# Designing a minibinder for Ribonuclease P and MRP subunit p25

The target is Ribonuclease P and MRP subunit p25: MENFRKVKTSEQGGPSPFPDLQPHVVEMKVKEGSKIRNLMGFAMARMEKEEIRQIVFSGCGRAVTKTITCVEIMKRRLGGLHQVTKLQYRTLVEVWENQGPRSEGPPEHLTVHKNVPSVCILLSKDLVDPNQMGYQAPSPPASLWAERSISPKATKRRLLAPQEED

The starting minibinder is: GEEEEEFKKFLLQALHYIAEDDDEEEIREDLKLHLKVFNSFLSIEEVMEMLKGMYEDNPDDDDIRYVISLAMEILEDFKAEEERNQ

Predicted complex (target, then binder):
């Protein structure tokens, strides 16, 4: 890759991990370079409308953390939101172009496929199946959040209820 | 089960992305956020067991072992805070 520069990054298309989304769902794709303030301004303006019931945030690779942050901010500000998180791999397609110091011919392109961790998070004003994996019930207002750093009580625990610690 | 193995693979790849960061403070913040997500699927004890397994399964990757160790410290802090708040 010495003389190559990345000129394009795109996600390979795939089906939504949420099969029963409402027709007016707001979809937010979070990129590593996205600014949270701008994302949240847009997302809040849409979700404050009564007819808008659901929003999905998605992000891949290093954008996963920012995606989770955006979701937490929205939950604190609106309240009453149900959450379902889906974890999956996404294929990123990067296009790289050769821009050597002296161009002796037409630019060369390389296409690189990467499988990266990704997250899709649904926030819903309406009830969703609370028994599914990744479900988080609506949280109390932000003041209660400040008093408790972790609340596993909203997390469904199926696999290791009698888990022993070392 | 097969679901636990899929979560383990996803978590390990996420940890690899976090490990690319040079700033320990940013690594710790990223770990806290990710561990909260995994704790929405699994108990603290289940996530801890996955991390211990990953640590043992990657003996030659010092960068990932370092990040796994930080993750385990953070989970212990979460558990201790939970016990203090009872």
């Amino acid at each position: 890759m010495e003389n190559f520069r990345k000129v394009k990054t795109s996600e390979q298309g795939g089906p939504s991990p949420f099969p029963d989304l409402q027709p007016h769902v707001v979809e937010m794709k979070v990129k590593e370079g996205s600014k949270i303030r701008n994302l949240m301004g847009f997302a809040m303006a849409r979700m404050e409308k009564e007819e808008i019931r659901q929003i999905v945030f998605s992000g891949c690779g290093r954008a996963v953390t920012k995606t989770i942050t955006c979701v937490e901010i929205m939950k604190r500000r609106l309240g009453g939101l149900h959450q379902v998180t889906k974890l999956q791999y996404r294929t990123l397609v990067e296009v790289w172009e050769n821009q050597g110091p002296r161009s002796e011919g037409p630019p060369e392109h390389l296409t690189v496929h990467k499988n990266v961790p990704s997250v899709c998070i649904l926030l819903s004003k309406d009830l969703v199946d609370p028994n599914q994996m990744g479900y988080q019930a609506p949280s109390p207002p932000a003041s209660l959040w400040a008093e408790r750093s972790i609340s596993p009580k909203a997390t469904k625990r199926r696999l290791l209820a009698p888990q022993e610690e070392d | 089960g097969e679901e636990e193995e899929e979560f383990k693979k996803f978590l390990l790849q996420a940890l690899h992305y976090i490990a690319e960061d040079d700033d320990e403070e940013e690594i710790r913040e990223d770990l806290k956020l990710h561990l909260k997500v995994f704790n929405s699927f699994l108990s603290i004890e289940e996530v801890m067991e996955m991390l211990k397994g990953m640590y043992e399964d990657n003996p030659d990757d010092d960068d990932i072992r370092y990040v796994i160790s930080l993750a385990m410290e953070i989970l212990e802090d979460f558990k201790a805070e939970e016990e203090r708040n009872q």

All structures and binding effects described here are computed predictions, not measurements.

## Binder helices 1 to 4

The mutant K9M, E45R, K52L is predicted to weaken binding. These changes lie in binder helices 1 and 3, but neither design docks reliably, so contacts offer no explanation. The starting design remains the reference, the best design so far.

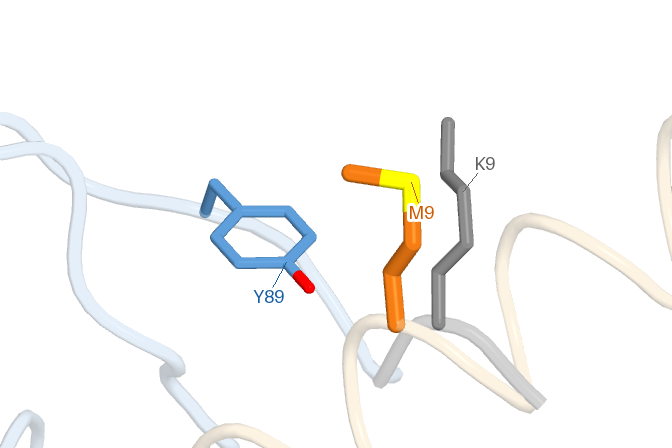
K9M near target Y89, with the old side chain gray, the new one orange and target residues blue. Throughout, dashed lines are the polar contacts of just the one model drawn; the text follows the consensus of the predictions, so the two can differ.

With D30H and K79F, the modelled interface improves, and this mutant becomes the reference. A credible pose emerges, with H30 in helix 2 resting against the target's T65, while F79 in helix 4 makes no lasting contact. Histidine may suit this surface better than a charged aspartate, though neither change is tested alone.

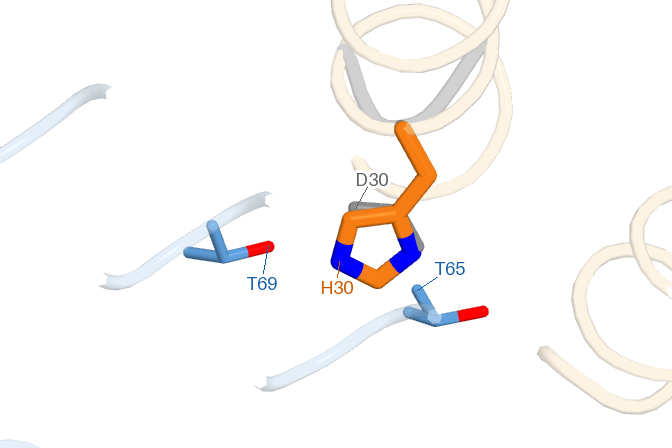
D30H near target T65 and T69, with the old binder superposed on the new pose.

## Helix 2 and the target's charged residues

K32R is predicted to be neutral and is not kept. The lysine in helix 2 only grazes the target's W145, so there is probably little to lose. The arginine lies near the target's R148, a like charge, at no evident cost.

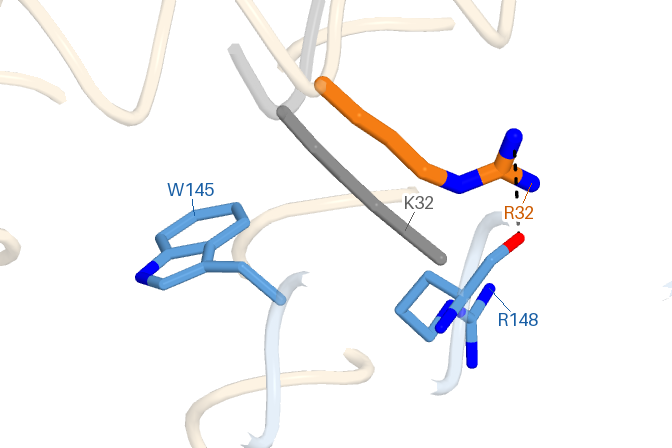
K32R near target W145 and R148.

Combining E20P with K36R is expected to hurt greatly. In the reference, E20 in helix 1 forms a salt bridge with the target's R62, and K36 in helix 2 forms one with its E72. The mutant has no dependable pose. Proline removes a charge and can distort a helix, making it a plausible culprit, but arginine may contribute too.

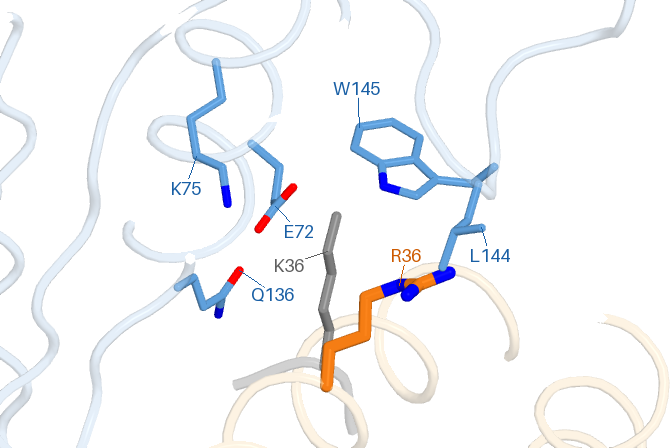
K36R near target E72, K75 and W145, with the mutant superposed on the earlier pose.

## Helix 1 and the target's strands

E6L is predicted to strengthen binding and is carried forward. The glutamate in helix 1 hardly reaches the target's Y89, whereas leucine lies against it, and the pose shifts. A nonpolar side chain probably makes a better partner for this aromatic ring.

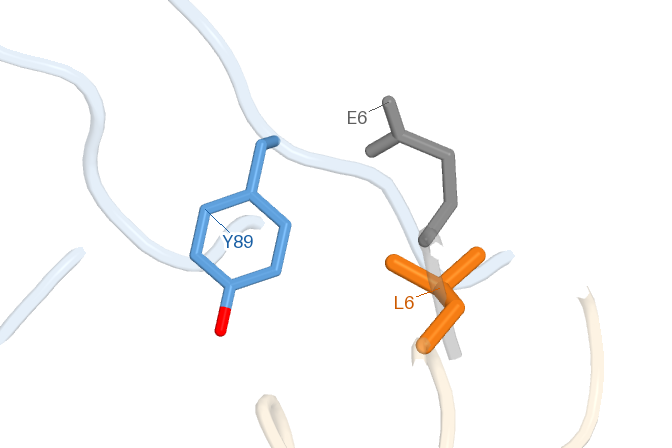
E6L near target Y89.

The modelled interaction gets weaker with K9F and K36R, so neither is kept. K9 packs against the target's Y89 and shares a hydrogen bond with it involving the backbone; F9 loses that bond but adds contact with target P117. R36 gives up the salt bridge to target E72, gains a hydrogen bond to S139 and stays near the like-charged K75. Either lost interaction could matter in the shifted pose.

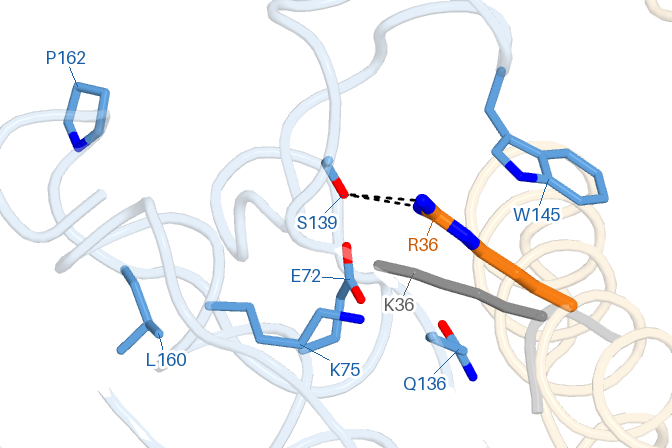
K36R near target E72, K75, S139 and W145.

F10L with E83D is predicted to be deleterious, leaving the reference unchanged. F10 in helix 1 spans the target's V64, L87, Y89, P117 and S118. Leucine no longer reaches Y89 or S118, and as the pose moves, binder Y17 leaves target G61 and R62. Position 83 makes no stable contact in either form, so loss of the broad ring is the likelier cause.

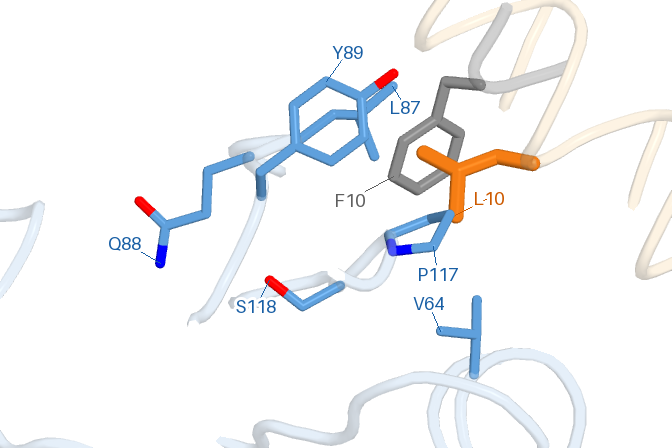
F10L among target V64, L87, Y89, P117 and S118.

## The edges of the interface

The modelled interface deteriorates sharply with K36A, L75E and E82Q, and the mutant is dropped. Alanine loses the salt bridge to target E72 and the packing against W145, merely brushing Q136. In helix 4, Q82 loses contact with target A154, while position 75 stays off the target. The missing salt bridge is a reasonable suspect, but a charge replacing L75 might also unsettle the binder's fold.

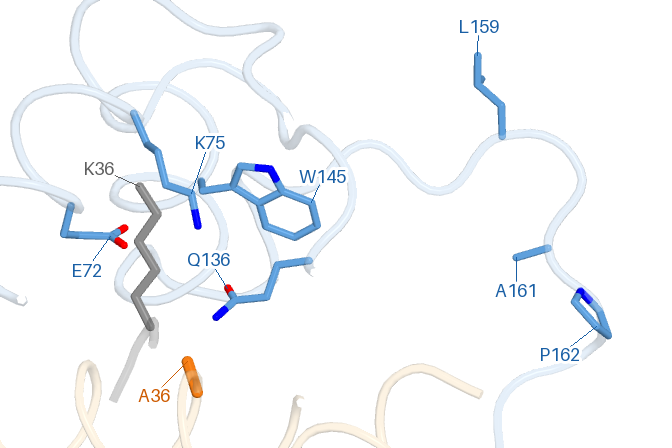
K36A near target E72, K75, Q136 and W145.

Q13Y together with E82A is expected to hurt, so the reference stands. Q13 in helix 1 hydrogen-bonds to the target's Y89 and touches P117; tyrosine trades that bond for packing against G61. A82 loses contact with target A154. The pose shifts and binder F38 leaves target L87, perhaps to accommodate the bulky ring, although the two changes cannot be separated.

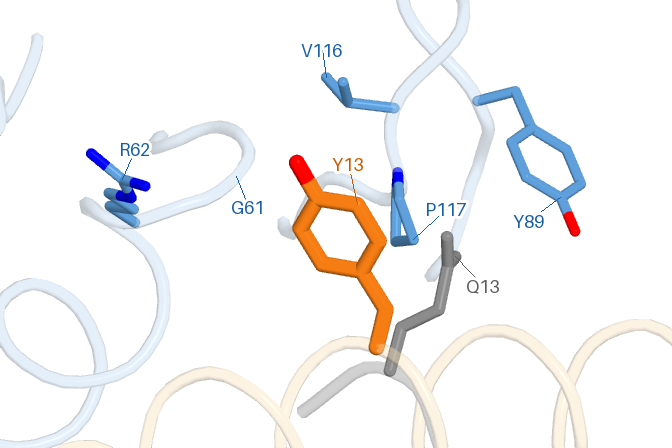
Q13Y near target G61, Y89 and P117.

For Q13E, V37L and D77E, the modelled interaction gets stronger, and all three enter the reference. In an adjusted pose, E13 keeps the hydrogen bond to target Y89 and also packs against it. L37 in helix 2 meets the same target residues as valine, I68 and T85, and may fill the space better. Position 77 stays clear of the target. No single change can be credited.

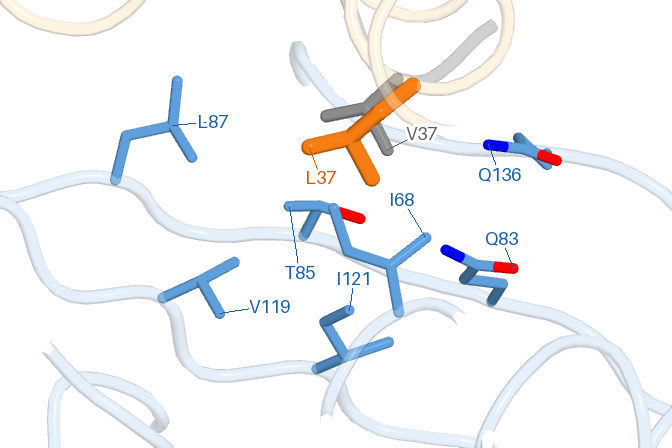
V37L among target I68, T85, V119 and I121.

## Helix 2 and the target's helix

In this reference, K32R is predicted to weaken binding severely and is rejected. Lysine's faint contact with target W145 disappears, the pose moves, and binder K36 and F78 also lose W145, with F78 leaving L144 as well. Since the same change was neutral earlier, the cost probably reflects this particular pose more than arginine itself.

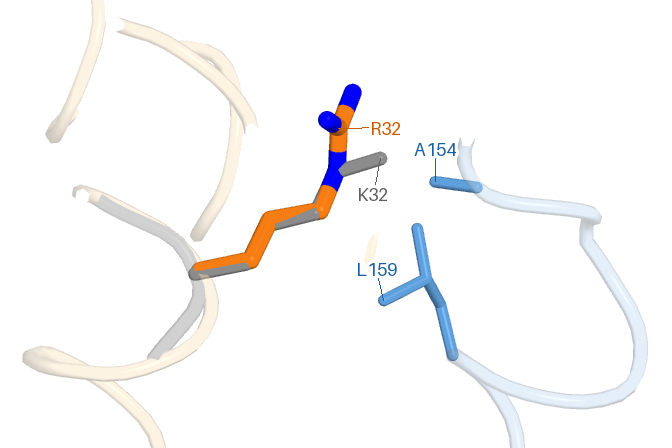
K32R near target A154 and L159, with the old binder superposed on the new pose.

H34M leaves the modelled interaction about as strong as before and is not adopted. Methionine retains histidine's packing against the target's I68 but loses its hydrogen bond to T65. New contacts in the shifted pose, binder F10 with target Y89 and binder I18 with target T65, may offset this and other losses along helix 2.

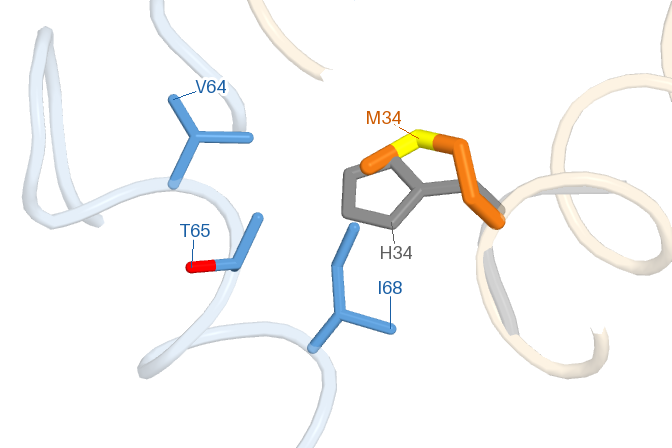
H34M near target V64, T65 and I68, with the old binder superposed on the new pose.

## Helices 1 and 2 around the target's L87 and P117

K9F on its own is predicted to be strongly deleterious and is discarded. The ring packs against the target's Y89, V116 and P117, yet the backbone hydrogen bond between position 9 and Y89 disappears, as does binder E13's bond to Y89. Extra packing evidently does not guarantee a better model. The ring may disturb the local fit, but the contacts do not fully explain so large an effect.

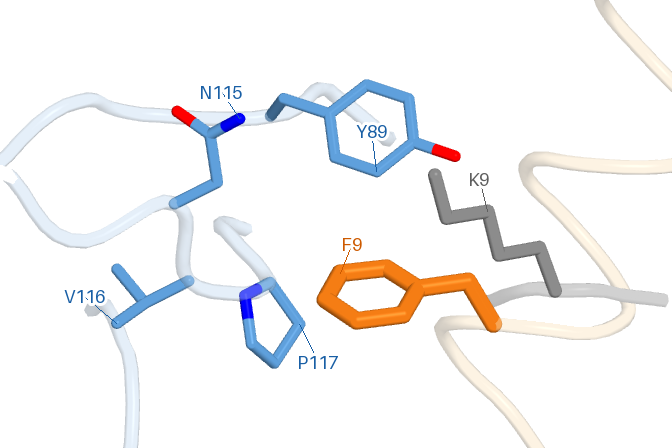
K9F near target Y89, V116 and P117.

A14N with F41L is predicted to be beneficial, giving a new reference. N14 in helix 1 reaches the target's V64, which alanine does not. L41 in helix 2 keeps target L87 and M133 but releases T85 and G134. Binder L6 gains target L87 and Q88, suggesting that helix 1 seats better, though either change could be responsible. E13's hydrogen bond to Y89 is lost here too, so it appears dispensable.

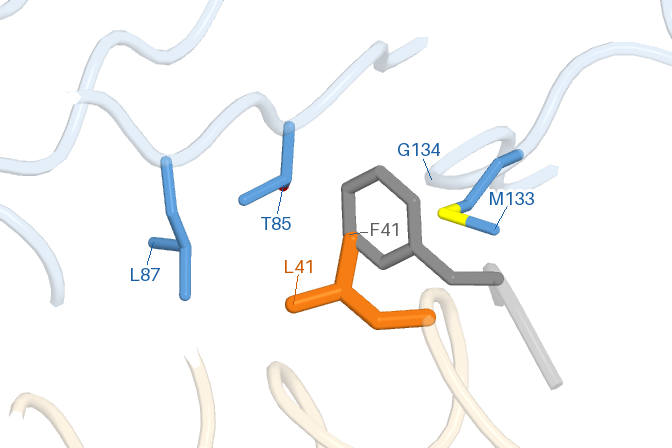
F41L near target T85, L87, M133 and G134.

The pair I18M and M50I is expected neither to help nor to hurt, and is set aside. These positions, in helices 1 and 3, stay nonpolar and make no persistent target contact. Elsewhere, binder D21 gains a salt bridge to target R62 while L41 loses target M133, effects that may cancel.

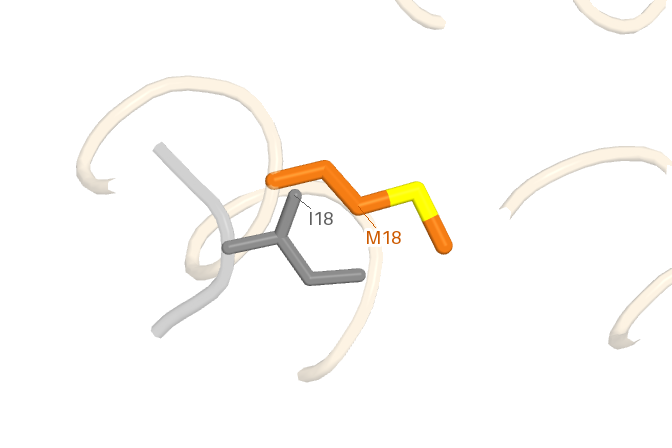
I18M, with no target residue close enough to be drawn.

F7V is predicted to weaken binding and is not retained. F7 in helix 1 lies against the target's L87 and M133, whereas valine reaches only L87. The shorter side chain probably leaves part of this hydrophobic patch uncovered.

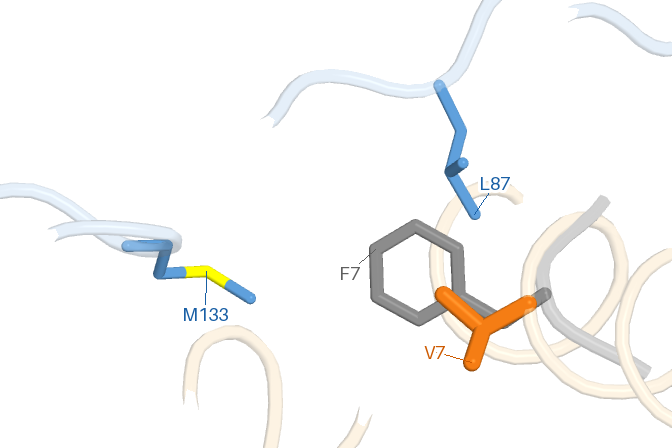
F7V near target L87 and M133.

## The interface as a whole

The best design carries E6L, Q13E, A14N, D30H, V37L, F41L, D77E and K79F. It has a confidently modelled interface and is predicted to bind far better than the start.

Its sequence is: GEEEELFKKFLLENLHYIAEDDDEEEIREHLKLHLKLFNSLLSIEEVMEMLKGMYEDNPDDDDIRYVISLAMEILEEFFAEEERNQ

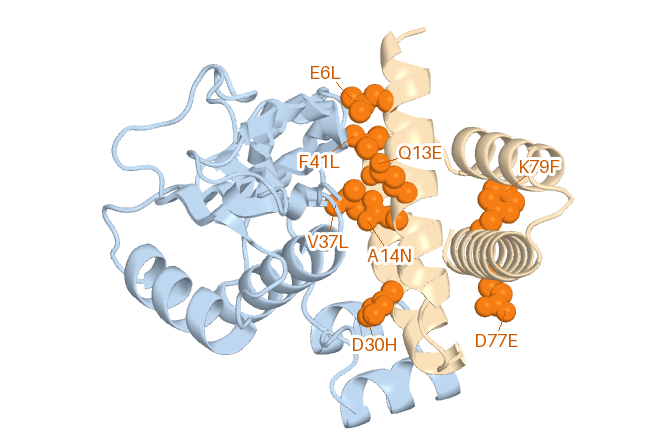
The final complex, with the target pale blue, the binder pale orange and side chains that differ from the start as orange spheres.

The predictions favor a hydrophobic center formed by binder helices 1 and 2. Helix 1 supplies leucine at 6 beside the target's Y89, and large rings at 7 and 10 covering its L87, M133, V64 and P117. In helix 2, L33, L37, F38 and L41 together cover the target's I68, T85, L87 and M133.

Around this center, the models favor polar side chains. Binder E20 and K36 pair with target R62 and E72, E13 lies on target P117, N14 on V64, and H30 on T65. Position 34 tolerates histidine or methionine against target I68. Most of these preferences come from combined changes or contacts alone, so they are tentative.

The clearest changes to avoid are phenylalanine at binder position 9, valine at 7 and, in the later pose, arginine at 32. With less certainty, the predictions also argue against shrinking F10, placing tyrosine at 13 or proline at 20, and replacing K36.